# Reshaping a nanobody against a DUF4402 protein

Our target is a DUF4402 domain-containing protein from Abyssibacter: MSVLGLSATGAFAASQGNPGDTSSGSTTVTASVPPLIRIFNLADINLGTYNPSDNDNSNEGLSGSTDVCVLMNNSTTYNVIVSSNTAAFQLDSATASDSIAFTAEFNGSPLTYNTALAGNTPDSASSLAVSNCDSGDADELVITIDETVLEDALAANDYTATLTLLVAED

Our starting binder is a nanobody of 116 residues: EVKLVESGGGLVQPGGSLRLSCAASGSTFRSYIMGWYRQTPGKQRDLVADILIDDITNYGDSVKGRFTISRDNTKNTVYLQMNSLKPEDTAVYYCYGVFGKLEQYWGQGTQVTVSS

Folding the sequences together gives this model.
């Protein structure tokens, strides 16, 4: 009897039983779970109002932050890239027709516009099921406007930008 | 490996129009970001426009209202429609893309010259 399907090397195939008082066969069941990543728990960042009456020669600008939660189902690091609807790290005002530049940091590391920052540790590497991470070591996005930028800005109440954070497993 | 190929550059009179195309090959992933930077000699590259995977579009200040970026999702191809061209738009235009594990890729560049 020639059973070519049973001669496979390096892989298992189903096996078939022979006739007898008993007969046994086997089947292999396989499944896969892809690497997955989730970002959530972002909040809007309100940097507030620049008050020049507090301005001395110290570098006093505006700063604000949001927690960022990143969950993975794989024990590795992740990359993050940040882009903006203003096409740069800047807030735009339609009423003043002016822009004010900001800097961004993710977990204390500086970001460059549209450039991946690698080597980030997720808030969980074994589960996508955490509903929040405000009780732990959440990742953080920090936005800072240097005082010298604010001193040159035209007056407006509508300086804004919408940032998009994209994350992917390393 | 992802490869980006630009087309559509050239010489045009002020007030004219051009349409740039950039096709991505060598990847089965959809792009996270595709777009265009431009560079004049002695200056750094400036973002002209890009489009993200969720169709969010971003434009540099100097091109808002004149340029329109679009994407053909079935071909990993991005287009830049450039209207009301000015001499200041003269530059080498580079296609830019982010794929895979958020890796950046650049095309070879195409010259756009706006001159009477």
């Amino acid at each position: 009897m020639s059973v070519l399907g049973l001669s496979a090397t390096g892989a298992f195939a189903a096996s078939q039983g022979n006739p007898g008082d008993t007969s046994s066969g086997s089947t292999t069941v396989t499944a896969s779970v892809p690497p997955l990543i989730r970002i959530f728990n972002l909040a809007d960042i309100n940097l507030g109002t620049y008050n020049p009456s507090d301005n001395d020669n110290s570098n006093e600008g505006l700063s604000g932050s949001t927690d960022v939660c990143v969950l993975m189902n794989n024990s590795t690091t992740y990359n993050v890239i940040v882009s903006s609807n203003t096409a740069a790290f800047q807030l735009d005002s339609a009423t003043a027709s002016d822009s004010i530049a900001f800097t961004a940091e993710f977990n204390g590391s500086p970001l460059t516009y549209n450039t991946a920052l690698a080597g980030n540790t997720p808030d969980s590497a074994s589960s996508l099921a955490v509903s929040n991470c405000d009780s732990g070591d959440a990742d953080e996005l920090v936005i800072t406007i240097d005082e010298t930028v604010l001193e040159d800005a035209l007056a407006a109440n509508d300086y804004t930008a919408t940032l998009t954070l994209l994350v992917a497993e390393d | 490996e992802v490869k980006l190929v630009e087309s559509g550059g050239g010489l045009v009179q002020p007030g004219g129009s051009l349409r740039l195309s950039c096709a991505a090959s060598g990847s089965t992933f959809r792009s996270y970001i595709m777009g265009w930077y431009r560079q004049t000699p002695g200056k750094q590259r400036d973002l002209v426009a890009d489009i993200l995977i969720d169709d969010i579009t971003n434009y540099g200040d100097s091109v808002k209202g004149r340029f329109t970026i679009s994407r053909d999702n079935t071909k990993n191809t991005v287009y830049l429609q450039m209207n009301s061209l000015k001499p200041e738009d003269t530059a080498v235009y580079y296609c830019y893309g982010v794929f895979g594990k958020l890796e950046q890729y650049w095309g070879q560049g195409t010259q756009v010259t706006v001159s009477s």

Let's look at the site. The target's strands present hydrophobic I81 and L166 among polar residues such as N79, S83 and T164, and its loops add N85, T86, Y113, N114 and D170. The nanobody meets this surface with its three binding loops, CDR1 to CDR3, and part of its framework. Numbering runs sequentially along each chain, with no antibody scheme.

All structures and outcomes here are computed, and none has been confirmed by experiment. Each mutant is made from the best design so far and compared with it.

## D50->Q

Predicted binding improves after D50->Q in CDR2. The aspartate hydrogen-bonds to the target's N114, while glutamine also reaches S83 and Y113. Nearby, the binder's N58 trades its contact with target A87 for hydrogen bonds to Y113 and the T86 backbone. A longer, neutral amide that both donates and accepts hydrogen bonds seems to suit this polar patch. We carry Q50 forward.

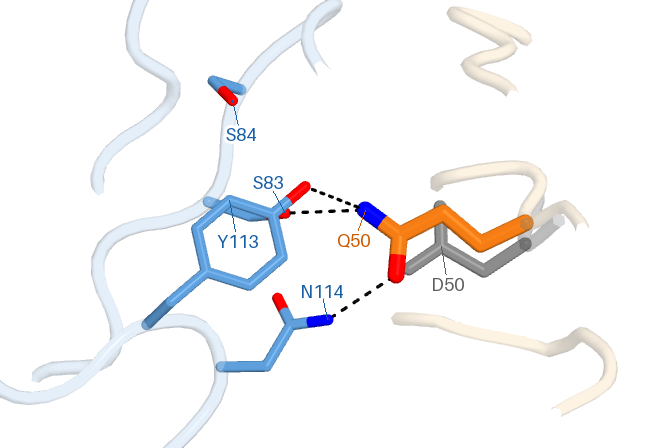
Here is D50->Q, with the old side chain gray, the new one orange, and target S83, S84, Y113 and N114 blue. Dashes in these pictures mark polar contacts in a single prediction; the text goes by what most predictions agree on, which may be fewer bonds.

## Q50->D and D54->F

For Q50->D with D54->F, both in CDR2, the prediction is a large loss of affinity. No reliable complex emerges, so we cannot read new contacts. Giving up glutamine's hydrogen bonds probably contributes. D54 has no stable contact with the target, and the phenylalanine's share is unknown.

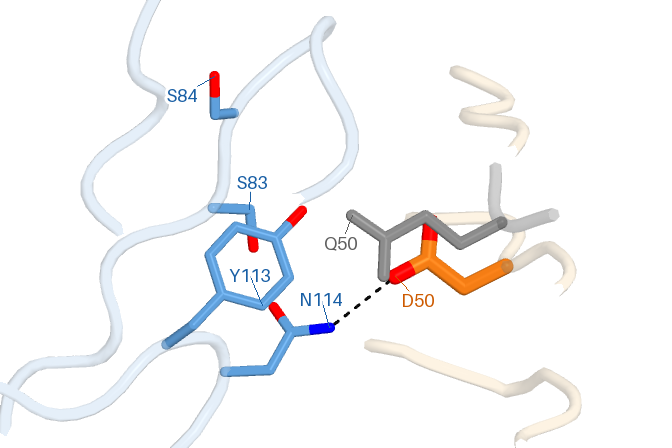
Q50->D appears beside target S83, S84, Y113 and N114.

## I56->N and K101->H

We would expect the mutant with I56->N and K101->H to bind more weakly. In CDR2, I56 rests against the target's N85, a contact the more polar asparagine does not hold. In CDR3, histidine keeps lysine's contacts with target N79, E169 and D170, although a hydrogen bond moves from the backbone of D170 to that of E169. Lost packing or less positive charge near those acids could be responsible.

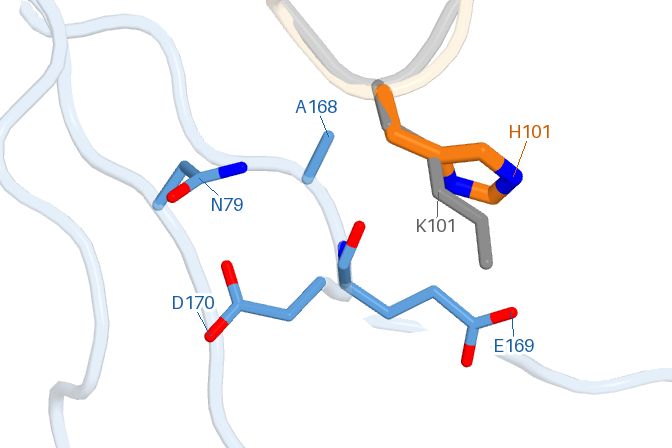
K101->H is shown with target N79, A168, E169 and D170.

## Y32->R and D54->N

Were the binder to take on Y32->R and D54->N, predicted binding would fall. Y32, in CDR1, lies against the target's L166, and charged arginine may be a poor partner for that leucine. But the mutant's placement is uncertain, and we cannot separate the two replacements.

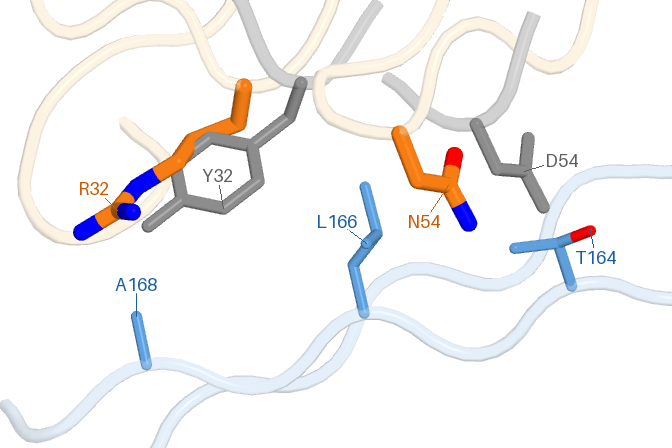
Y32->R and D54->N appear with target T164, L166 and A168.

## K101->A and Q104->S

Together, K101->A and Q104->S in CDR3 strengthen predicted binding. Alanine keeps the backbone hydrogen bond to target N79 and still touches D170, but loses the E169 contact and the bond to D170's backbone. Serine only grazes target N114, whose backbone the glutamine bonds to. These thinner contacts do not explain the gain, and neither replacement can claim it alone. We carry both forward.

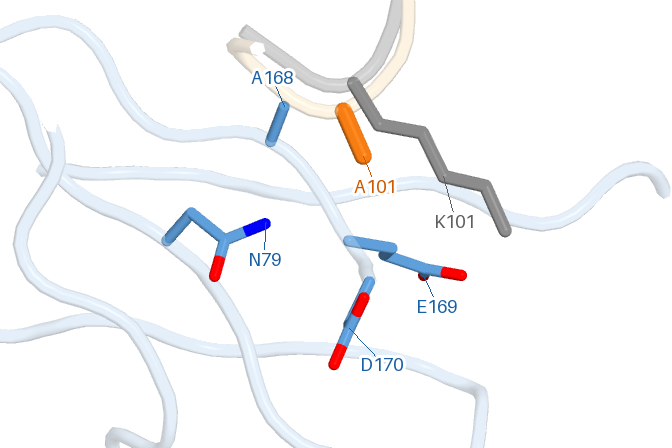
K101->A is drawn beside target N79, A168, E169 and D170.

## Y32->L and A101->K

Predicted binding after Y32->L and A101->K remains comparable. Leucine only brushes the target's L166, where tyrosine packs. The returning lysine skims N79 and A168 through D170, without alanine's backbone hydrogen bond. Both positions seem to have some latitude, unless the effects cancel. We keep Y32 and A101.

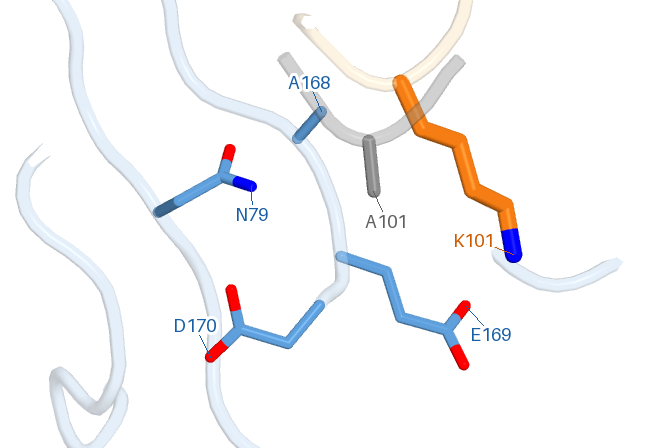
A101->K appears with target N79, A168, E169 and D170.

## F29->D

For F29->D in CDR1, the computed outcome is a steep drop in affinity. F29 makes no lasting contact with the target, yet the mutant has no dependable binding arrangement. Phenylalanine here often tucks into a nanobody's own core, so a charge may disturb the loop's shape.

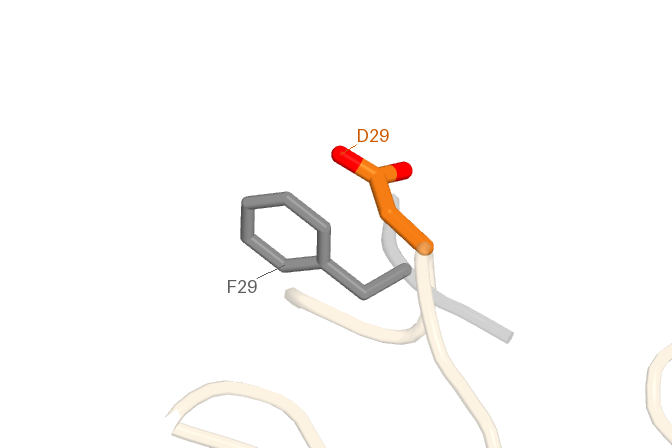
F29->D is laid onto the earlier design's pose, with no target residue near enough to draw.

## Q50->D and A101->K

One would expect Q50->D with A101->K to bind far more weakly. Lysine this time preserves alanine's contacts with target N79 and D170. Aspartate holds target N114 but loses S83. The binder's N58 also exchanges its bonds to T86 and Y113 for one to N85's backbone, and its L102 leaves target L166. Since glutamine wins on its own earlier, position 50 is the likelier cause.

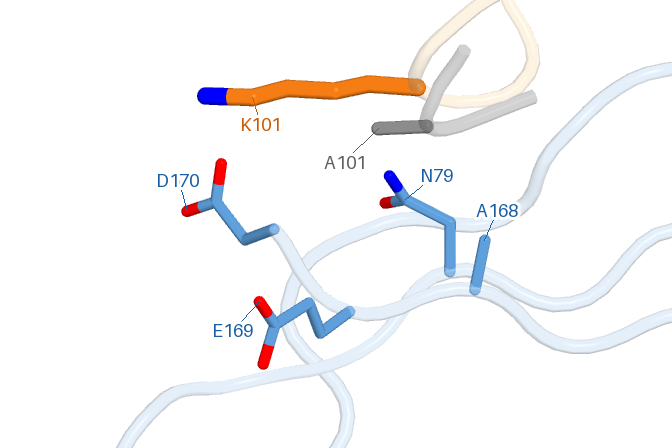
A101->K is shown among target N79, A168, E169 and D170.

## Y32->E and Y96->W

If the binder takes on Y32->E and Y96->W, the modelled result is a large loss of binding. Glutamate scarcely reaches the target's L166, which tyrosine covers. In CDR3, tryptophan still leans on target N114 but loses Y96's hydrogen bond to its backbone. A charge beside leucine and a missing hydroxyl are both plausible costs.

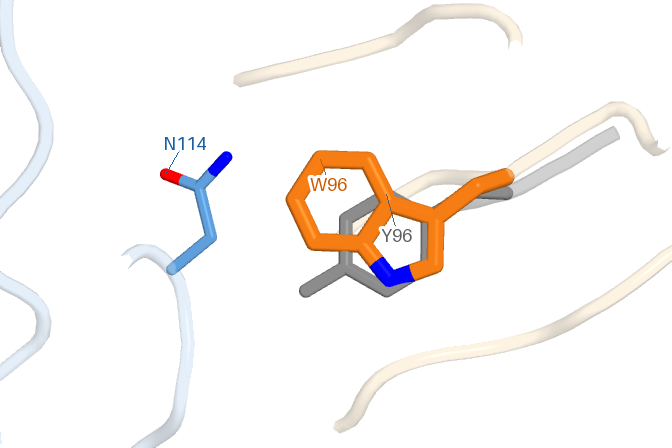
Y96->W appears next to target N114.

## L52->K and L102->I

L52->K and L102->I sharply weaken predicted binding, and the mutant cannot be placed with confidence. Beforehand, L52 in CDR2 touches target T164, while L102 in CDR3 nestles among N79, V80, I81, L166, V167 and A168. Lysine adds a charge, and isoleucine branches closer to the backbone than leucine. Either might spoil the fit.

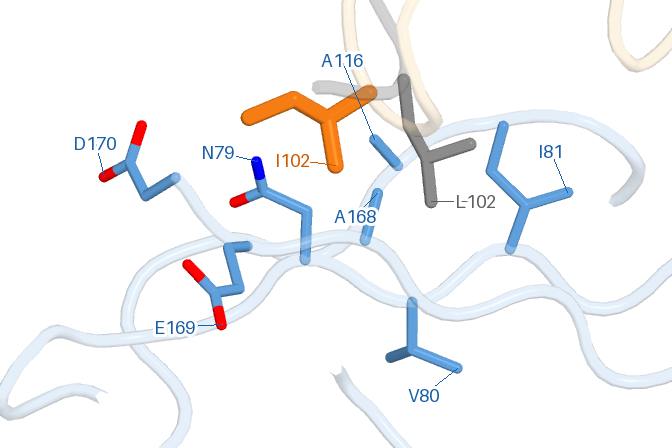
L102->I is laid onto the earlier pose, near target N79, V80, I81 and A168.

## Y32->R and L102->Y

Computed binding deteriorates greatly after Y32->R and L102->Y. Both original residues touch the target's L166, and we have no trustworthy structure for their successors. Tyrosine may be too bulky for leucine's niche, although R32 also appears in an earlier weakened mutant and may share the blame.

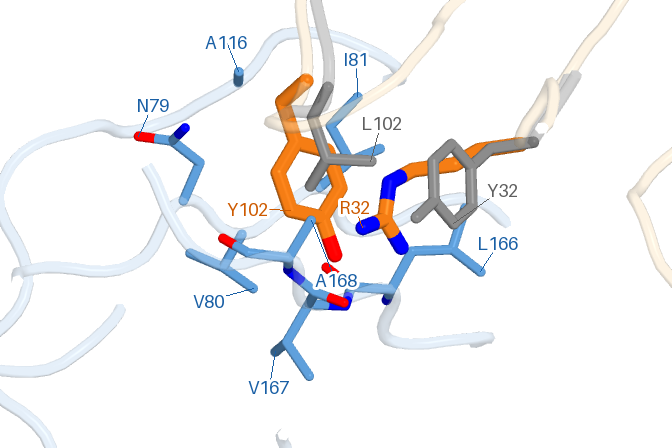
L102->Y and Y32->R are overlaid on the earlier pose, with target N79, I81, L166 and A168.

## Y32->I and Q50->L

For Y32->I with Q50->L, the prediction is much lower affinity, with no settled binding geometry. Leucine is roughly glutamine's size, but its side chain cannot hydrogen-bond to target S83 or N114. That offers a likely explanation, though isoleucine may also fit less well than tyrosine against L166.

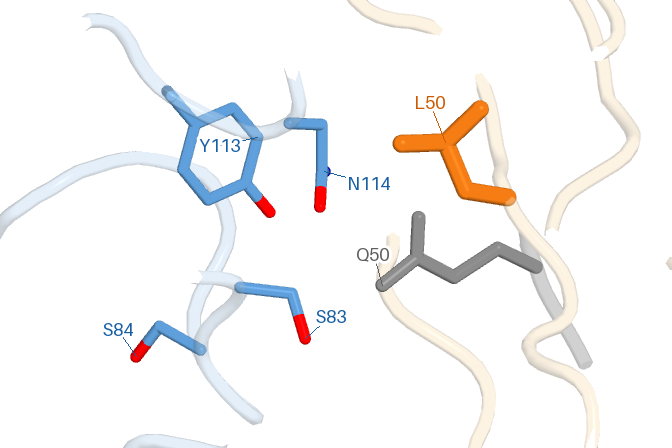
Q50->L is drawn with target S83, S84, Y113 and N114.

## N58->A

We would expect the N58->A mutant to bind far more tightly. This CDR2 asparagine touches target N85 and hydrogen-bonds to Y113 and the T86 backbone. Alanine gives up those bonds and simply sits against N85 and T86. Meanwhile, the binder's Q50 gains a bond to the backbone of target S84, and its L52 gains contact with S83.

The smaller residue plausibly lets the loop settle closer. Remember that a polar group must shed water to bond across an interface, so its hydrogen bonds need not be a net benefit. We carry A58 forward.

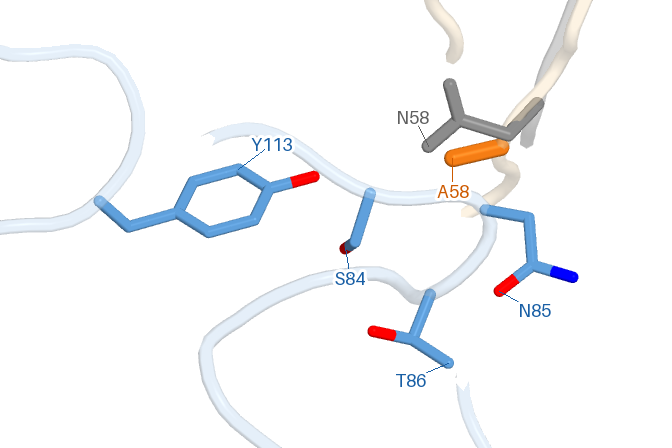
N58->A appears beside target S84, N85, T86 and Y113.

## L52->Y

Were the binder to adopt L52->Y, predicted binding would drop steeply. Leucine packs against target S83 and T164. Tyrosine keeps T164 and hydrogen-bonds to S83, and the binder's L47 gains contact with Y113. However, Q50 loses its bonds to target S83, S84 and Y113. The larger ring apparently disrupts a network worth more than the new contacts.

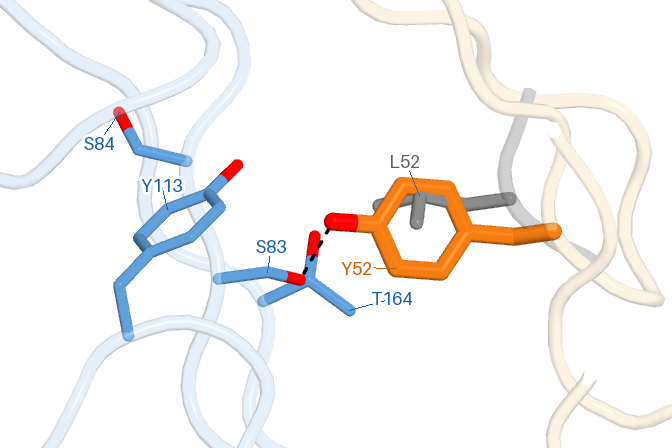
L52->Y is shown with target S83, S84, Y113 and T164.

## Y59->M

Y59->M in CDR2 leaves predicted binding about as it is. Both side chains make only glancing contact with the target's A87, which suggests that little depends on this position. We keep the tyrosine.

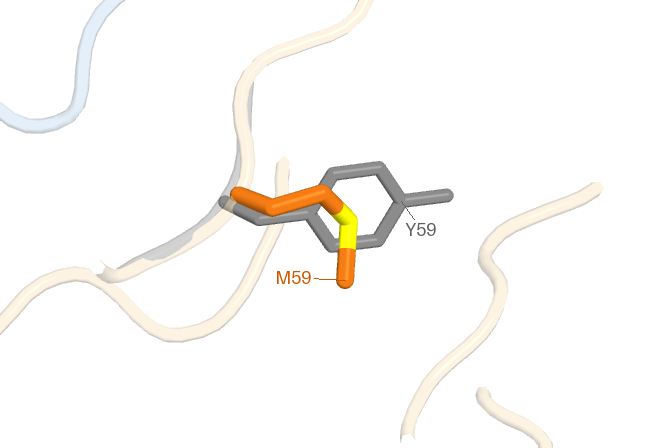
Y59->M appears with no target residue close enough to draw.

## I33->T and Q50->R

Modelled binding deteriorates severely after I33->T and Q50->R, and no convincing complex forms. I33, in CDR1, presses on target L166, where threonine would offer less hydrophobic surface. Arginine may be too long, or too charged, for glutamine's place among target S83, S84, Y113 and N114. We cannot say which matters more.

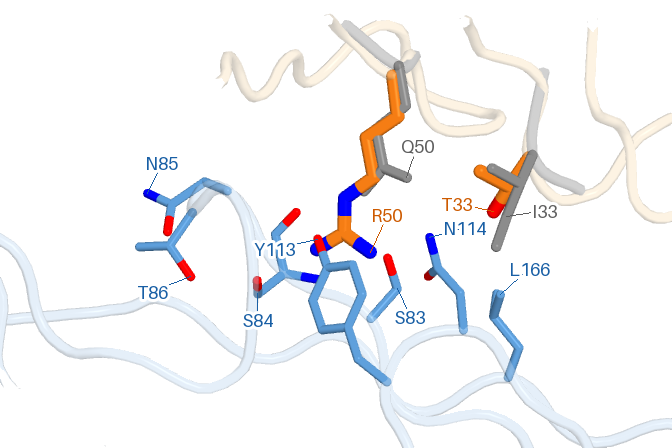
Q50->R and I33->T are laid onto the earlier pose, near target S83, S84, Y113, N114 and L166.

## The design with D50->Q, N58->A, K101->A and Q104->S

The best design overall has a confidently modelled interface and is predicted to bind far better than the start: EVKLVESGGGLVQPGGSLRLSCAASGSTFRSYIMGWYRQTPGKQRDLVAQILIDDITAYGDSVKGRFTISRDNTKNTVYLQMNSLKPEDTAVYYCYGVFGALESYWGQGTQVTVSS

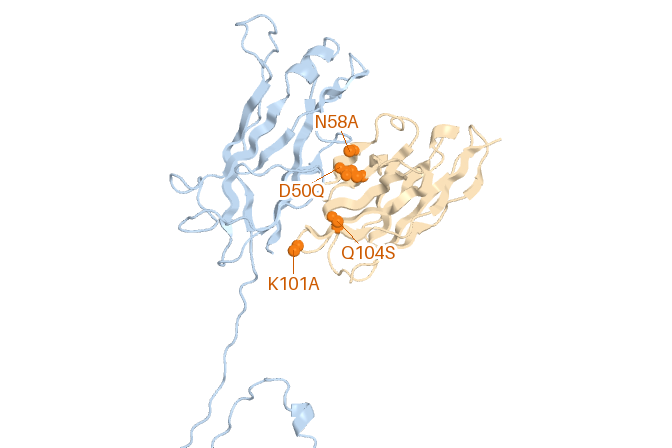
The final complex shows the target in pale blue and the binder in pale orange, with side chains that differ from the start as orange spheres.

So what does this target want? The clearest preferences lie in CDR2. The predictions favor glutamine at binder position 50, bonding to target S83, S84, Y113 and N114. Beside it they favor small alanine at 58 and leucine over tyrosine at 52, apparently leaving that network room to form.

On the target's strands, the favored design is hydrophobic. Binder Y32 and I33 cover L166, V98 meets I81, and L102 fills the niche beside them. At the polar edges, binder Y37 and Y96 hydrogen-bond to target N114, I56 rests on N85, and K64 forms a salt bridge with D92. None of these binder residues is tested alone. Small residues at 101 and 104 are favored as a pair, with 101 bonding to target N79 through its backbone.

The predictions argue against aspartate at binder position 29, even though it lies off the interface. With less certainty, because the replacements come in pairs, they also disfavor charge at 32 or 52, leucine or arginine at 50, polar residues at 33 or 56, tryptophan at 96, and reshaping L102.